# Designing a minibinder for an anti-sigma factor antagonist

The target, an anti-sigma factor antagonist from Chloroflexota: MKLISERKGAVLVISFAEEGGLEASNVMDFRESVMELLKEGDKVVLDLGRVNFVDSSGLGAIVALGRSLSRGGGELRLASVTPHVRTVFELTRLHRAFEIYDTVEEAVASFGTD

The starting binder, 90 residues long: GPSLKEKLLDLFRNADPDDDIDAIVDEIEDILEDARENLSDEELAEELTEVLDEFDERADENEDDPDAKLFEAAADFIWVFILLLRQDDN

This is the structural model for those sequences.
Amino acid sequence: MKLISERKGAVLVISFAEEGGLEASNVMDFRESVMELLKEGDKVVLDLGRVNFVDSSGLGAIVALGRSLSRGGGELRLASVTPHVRTVFELTRLHRAFEIYDTVEEAVASFGTD
Amino acid sequence: GPSLKEKLLDLFRNADPDDDIDAIVDEIEDILEDARENLSDEELAEELTEVLDEFDERADENEDDPDAKLFEAAADFIWVFILLLRQDDN
């Protein structure tokens, strides 16, 4: 799975190079690719704008990333969640557990207002 | 009756990997609602933290065991509910 990363100040923005799903067949590649990008204590924005489908494995990978960052003293915030993925988040309460922003720029700015 | 930890452990041990994740989340909520008869949201969050720490240790002990992956997933979702309890405490 091909990810794009960019540092905007102290915030690492991770996005997907291609549109598609985050699901059982690619979740291990996603986890490995993300781990290569992370530093301890990172504040991360995951741009979900190109993720149009998520199954339980993909959902678990997002939760695992959020928890891993929290344990390291960082935090995960989400941006640009698509309609189908939003529905899955609402069914699993993730829309309340994570800070979700309409745009990457809003999510990045949110780390500056704490 | 069984403790909060025992109820959550039974839930995840009996879960089919192919089960709908929203159904598992609904069952966790039912367990927590029952526990609210005797515990505040803050007390629940503290007990869930203890459960989460134990599930992490069980997942780490036997990485190749299918149960280890189950405990890892369980700990991740228990962490979600800890976050929710602390947000609802307002």

The target site is largely helical, with hydrophobic residues such as Val63, Leu94 and Phe98 amid arginines 31, 67, 71, 93 and 96. All structures and binding outcomes here are computed, not measured. Each trial edits the baseline, the best binder so far.

## Helix 2 and the middle of helix 4

Does Ile21→Leu leave binding intact? Yes, predicted binding is essentially untouched. In binder helix 2, leucine keeps isoleucine's packing against target Leu59 and Thr92 and also reaches Ser56. Either hydrophobic shape seems to fit, and the baseline keeps isoleucine.

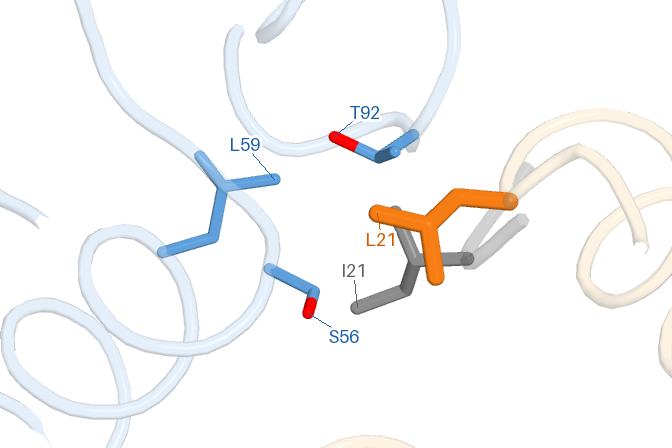
Ile21→Leu beside target Ser56, Leu59 and Thr92, with the old side chain gray, the new orange and target residues blue. Here and below, any dashes link polar atoms that lie close in one sampled model; some don't hold up in repeat predictions, and the text doesn't count them.

Suppose Asp22→Met + Trp79→Gln were introduced. What would happen to binding? It would probably weaken sharply, and no reliable complex is predicted. In the baseline, Asp22 touches target Leu91, while Trp79, in helix 4, lies across target Val63, Gly66, Arg67, Ser70 and Phe98. Losing that broad ring is the likelier cause, though the edits are not separated.

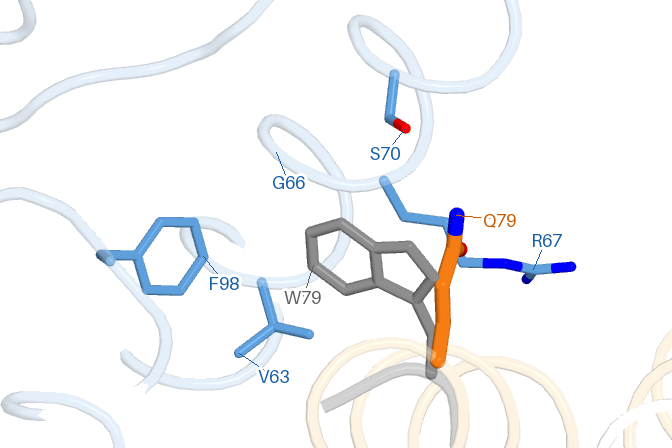
Trp79→Gln overlaid on the earlier pose, with target Val63, Gly66, Arg67, Ser70 and Phe98.

## Helix 3 and the arginines

True or false: Asp56→Glu would outperform the baseline. True, it is predicted to bind better and becomes the baseline. In helix 3, aspartate pairs with target Arg67; the longer glutamate also bridges to and rests against target Arg71. Binder Asp60 and Glu72 gain salt bridges to these arginines too, apparently outweighing some lost packing elsewhere.

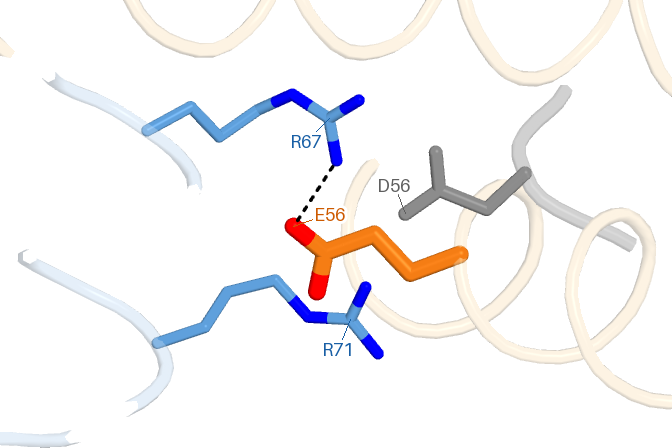
Asp56→Glu with target Arg67 and Arg71.

Does Ala59→Glu + Gln87→Arg leave binding intact? Yes, and predicted binding improves, so both edits carry forward. Ala59 has no stable contact, whereas glutamate pairs with target Arg67 and Arg71. Late in helix 4, Gln87 rests on target Arg96; arginine instead bridges to target Glu75, packs against Ala97 and hydrogen-bonds to its backbone. Both add complementary charge, and either could account for the gain.

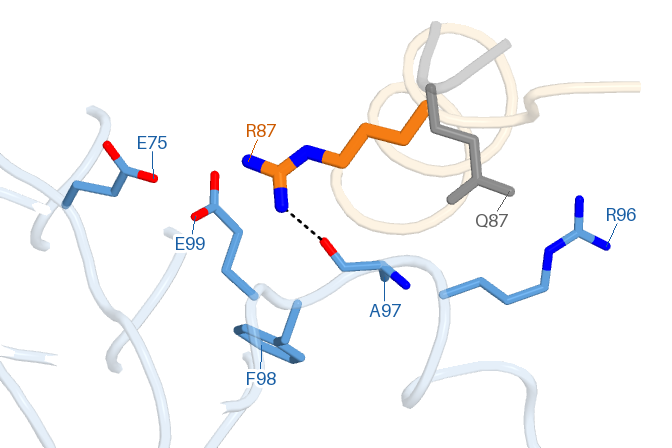
Gln87→Arg with target Glu75, Arg96, Ala97, Phe98 and Glu99.

## Helix 4 and its flanking contacts

What would happen to binding if Glu56→Asp + Trp79→Phe were introduced? It would probably weaken greatly. The shorter acid loses its salt bridge to target Arg71, as does binder Glu59, and the smaller ring no longer reaches target Val63.

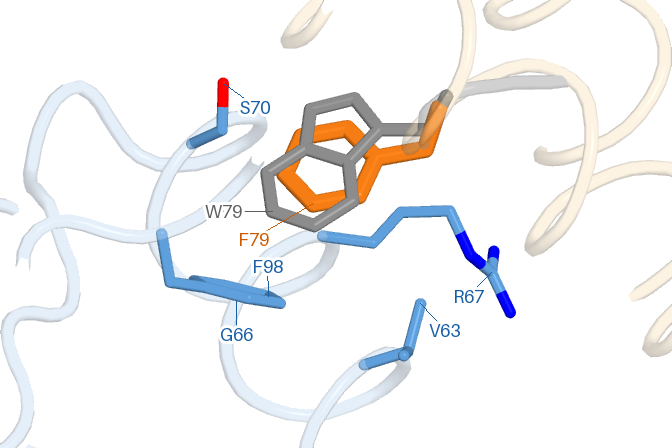
Trp79→Phe, in the double variant, with target Val63, Gly66, Arg67, Ser70 and Phe98.

True or false: Trp79→Phe alone would beat the baseline. False, it is predicted to underperform, though less severely than the pair. Phenylalanine keeps target Gly66, Arg67, Ser70 and Phe98 but again misses Val63. Tryptophan's larger ring seems necessary to span this patch, and the comparison suggests that shortening Glu56 carries its own cost.

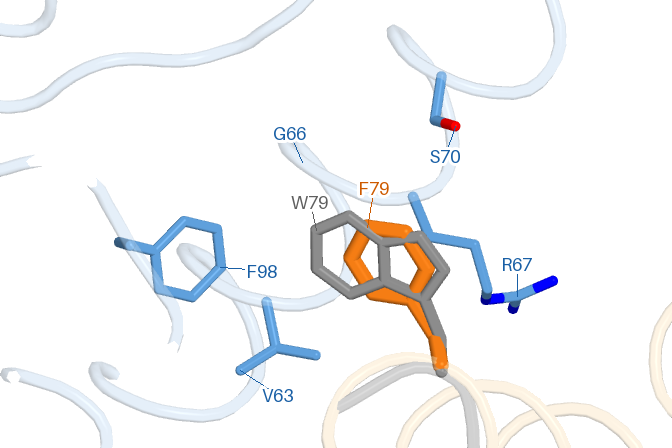
Trp79→Phe alone, with target Val63, Gly66, Arg67, Ser70 and Phe98.

Does binding survive Glu59→Tyr + Asp88→Tyr? No, predicted binding is badly impaired. Position 59 gives up target Arg67 and Arg71 and finds no lasting partner. In the binder's terminal loop, position 88 trades a salt bridge with target Arg96 for packing and a hydrogen bond. Neutral rings appear to be poor substitutes, though the blame cannot be divided.

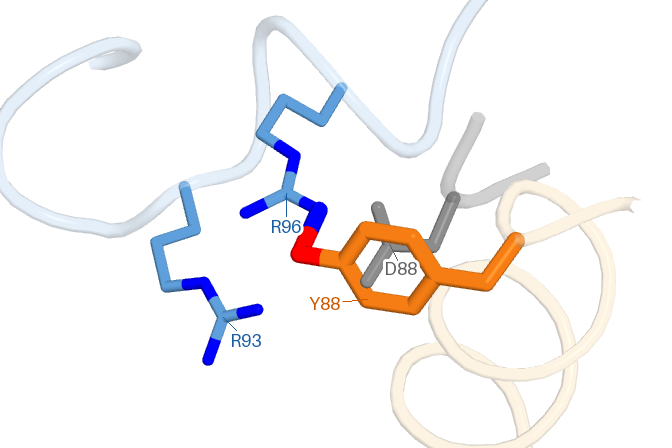
Asp88→Tyr with target Arg93 and Arg96.

Suppose Asp76→Glu were introduced. How would binding respond? It would probably fall steeply. In helix 4, aspartate sits against target Val63 and Ala64 while pairing with Arg67. Glutamate touches the same residues but loses the salt bridge, suggesting that the extra length misplaces its charge.

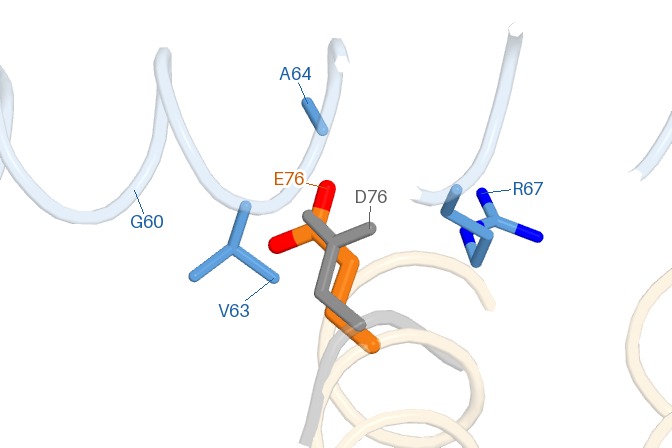
Asp76→Glu with target Gly60, Val63, Ala64 and Arg67.

True or false: Glu29→Asp + Glu56→Asp would outperform the baseline. False, the prediction is weaker binding. In helix 2, the shortened residue 29 loses its salt bridge to target Arg93. Asp56 keeps target Arg67 and Arg71 this time, but binder Glu59 loses Arg71. Either shortening could be responsible.

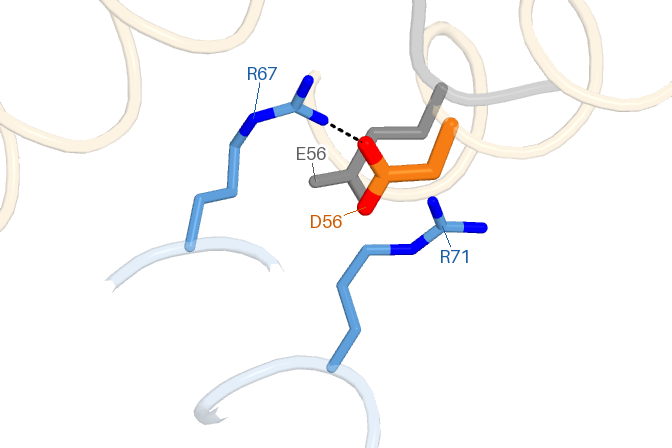
Glu56→Asp with target Arg67 and Arg71.

Does Asp76→Leu leave binding intact? No, predicted binding suffers severely, and no dependable pose emerges. Leucine might seem suited to target Val63 and Ala64, but it cannot pair with Arg67. Together with the glutamate result, this suggests a need for both short length and negative charge.

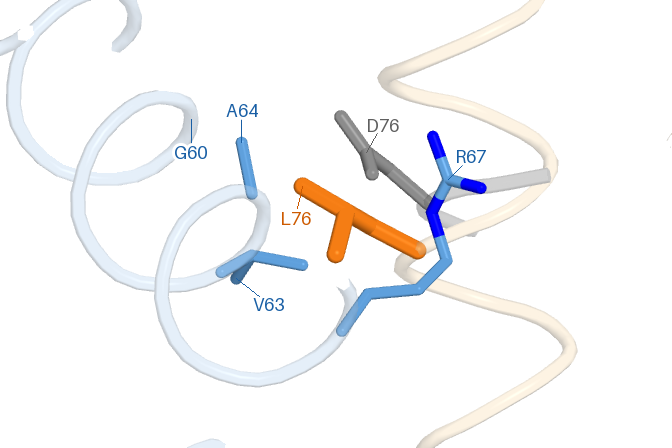
Asp76→Leu overlaid on the earlier pose, with target Gly60, Val63, Ala64 and Arg67.

## The terminal loop and helix 4

If Asp89→Trp were introduced, what would happen to binding? Probably little change at all. This loop aspartate only grazes target Arg96, and tryptophan makes no persistent contact. The position seems too peripheral to matter, and the baseline stays.

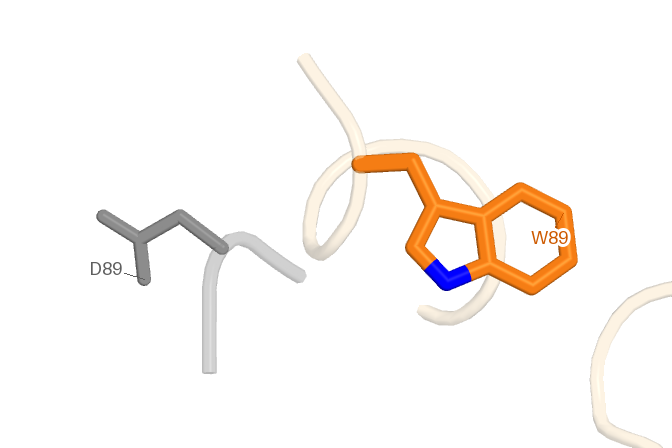
Asp89→Trp, with the old binder overlaid on the new pose and no target residue near enough to draw.

True or false: Trp79→Glu + Arg87→His would beat the baseline. False, it is predicted to do far worse, without a credible bound pose. The edits remove the ring covering target Val63 and Phe98 and the arginine reaching target Glu75 and Ala97. An acid near target Arg67 probably cannot replace the ring's packing, although histidine may share the blame.

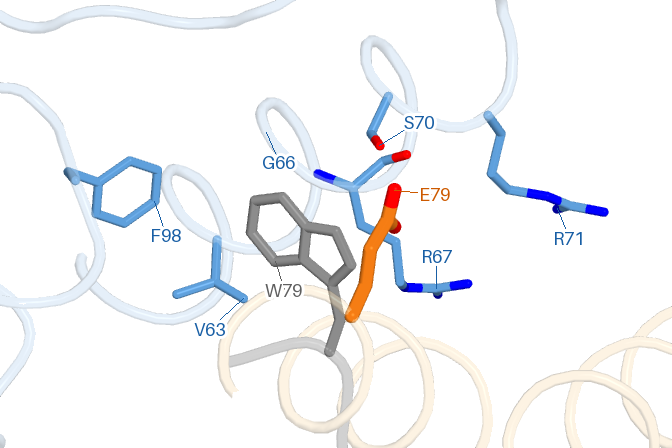
Trp79→Glu overlaid on the earlier pose, with target Val63, Gly66, Arg67, Ser70, Arg71 and Phe98.

## Around target Arg67 and Arg71

Does Glu56→Ala leave binding intact? No, it impairs predicted binding. Alanine still touches target Arg71 but cannot form salt bridges with it or Arg67, so proximity without charge appears insufficient.

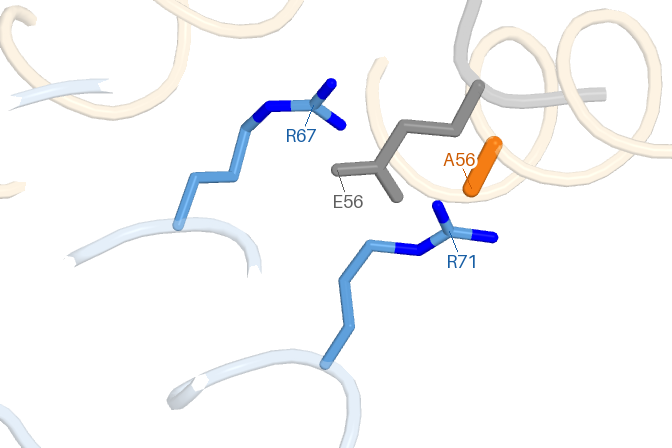
Glu56→Ala with target Arg67 and Arg71.

Suppose Ala75→Trp were introduced. What would binding do? It would probably weaken markedly. Both side chains pack against target Arg67 from helix 4, and binder Glu29 loses its bridge to target Arg93. These contacts do not explain so large a drop; crowding around Arg67 is one possibility.

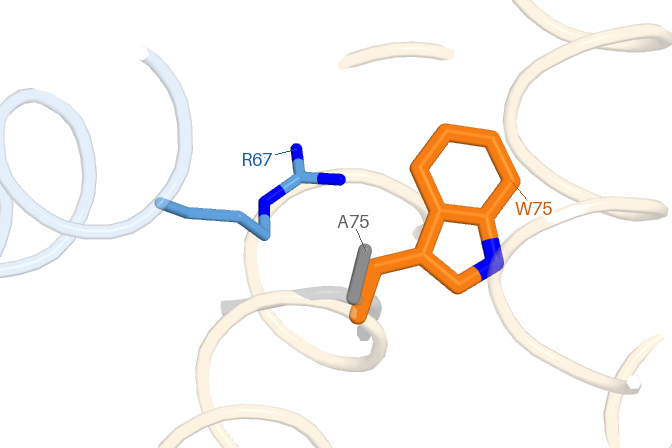
Ala75→Trp with target Arg67.

True or false: Glu56→Trp + Leu83→Val would outperform the baseline. False, it is expected to fall far short. Tryptophan rests on target Arg71 but forfeits glutamate's salt bridges, while valine in helix 4 keeps leucine's contact with target Ala97. Binder Glu29 and Leu84 also lose target Arg93. The missing charge probably contributes, but neither edit is isolated.

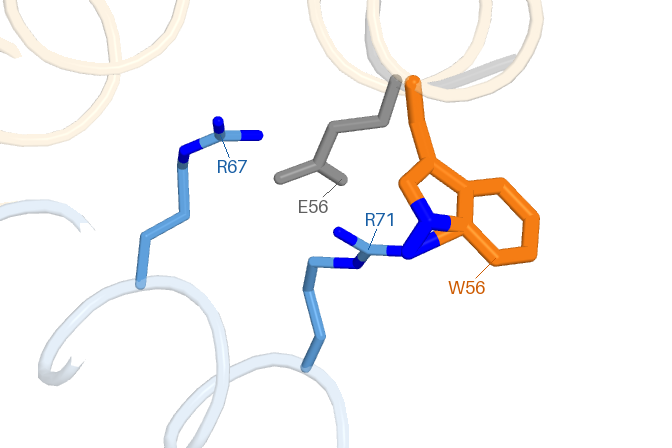
Glu56→Trp with target Arg67 and Arg71.

## Around target Arg93

Does binding withstand Glu29→Arg? Yes, predicted binding is about the same, and the baseline keeps glutamate. The salt bridge to target Arg93 disappears, and arginine finds no steady partner. That bridge therefore looks dispensable, and its loss is unlikely to explain the earlier declines.

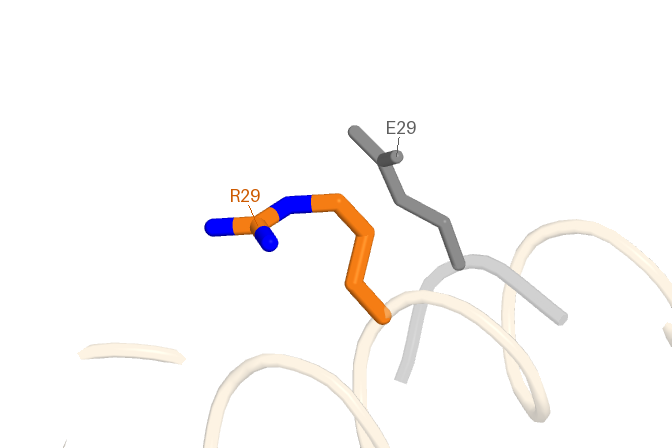
Glu29→Arg, with the old binder overlaid on the new pose and no target residue within drawing range.

Suppose Asp22→Asn + Leu84→Ile were introduced. What would happen to binding? It would likely improve, and both edits are kept. Asp22 has no stable contact in this baseline, while asparagine brushes target Leu91 and Thr92. In helix 4, isoleucine packs against target Arg93, Arg96 and Ala97 as leucine does. Binder Ile21 gains packing against target Leu59 and a backbone hydrogen bond to Ser56. Helix 2 may be better seated, but neither edit can take sole credit.

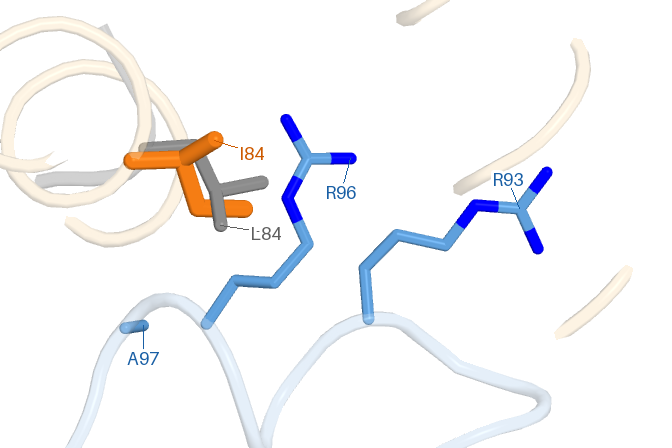
Leu84→Ile with target Arg93, Arg96 and Ala97.

## What the target wants

The best design carries Asp22→Asn + Asp56→Glu + Ala59→Glu + Leu84→Ile + Gln87→Arg and is predicted to bind far better than the start: GPSLKEKLLDLFRNADPDDDINAIVDEIEDILEDARENLSDEELAEELTEVLDEFEEREDENEDDPDAKLFEAAADFIWVFILILRRDDN

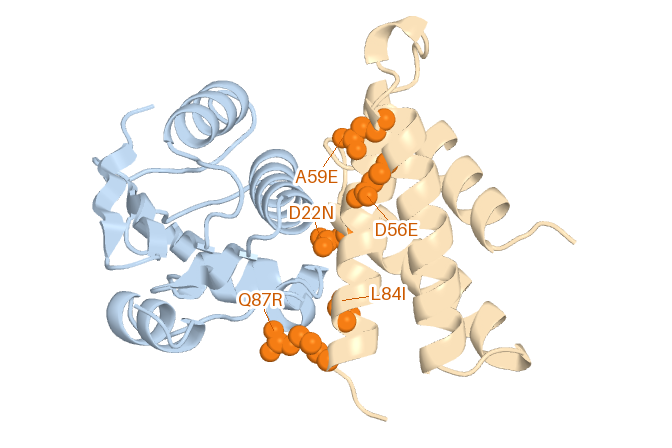
The final complex, with the target pale blue, the binder pale orange and side chains changed from the start as orange spheres.

The predictions favor a hydrophobic center on binder helix 4. Trp79 spans target Val63 through Phe98's side of the patch, supported by Val80, Leu83 and Ile84. Beside it, they favor acids of the proper length: short Asp76 facing target Arg67, and longer Glu56, accompanied by Glu59 and Asp60, around target Arg67 and Arg71.

At the edges, binder position 21 accepts isoleucine or leucine. Asn22, Arg87 and Asp88 belong to the best design, though none is tested alone; there, Arg87 hydrogen-bonds to the backbone of target Phe98 and Asp88 pairs with target Arg96. Binder positions 29 and 89 appear tolerant.

The predictions argue against shrinking binder Trp79, lengthening or neutralizing Asp76, removing the charge at 56, or placing a bulky ring at 75.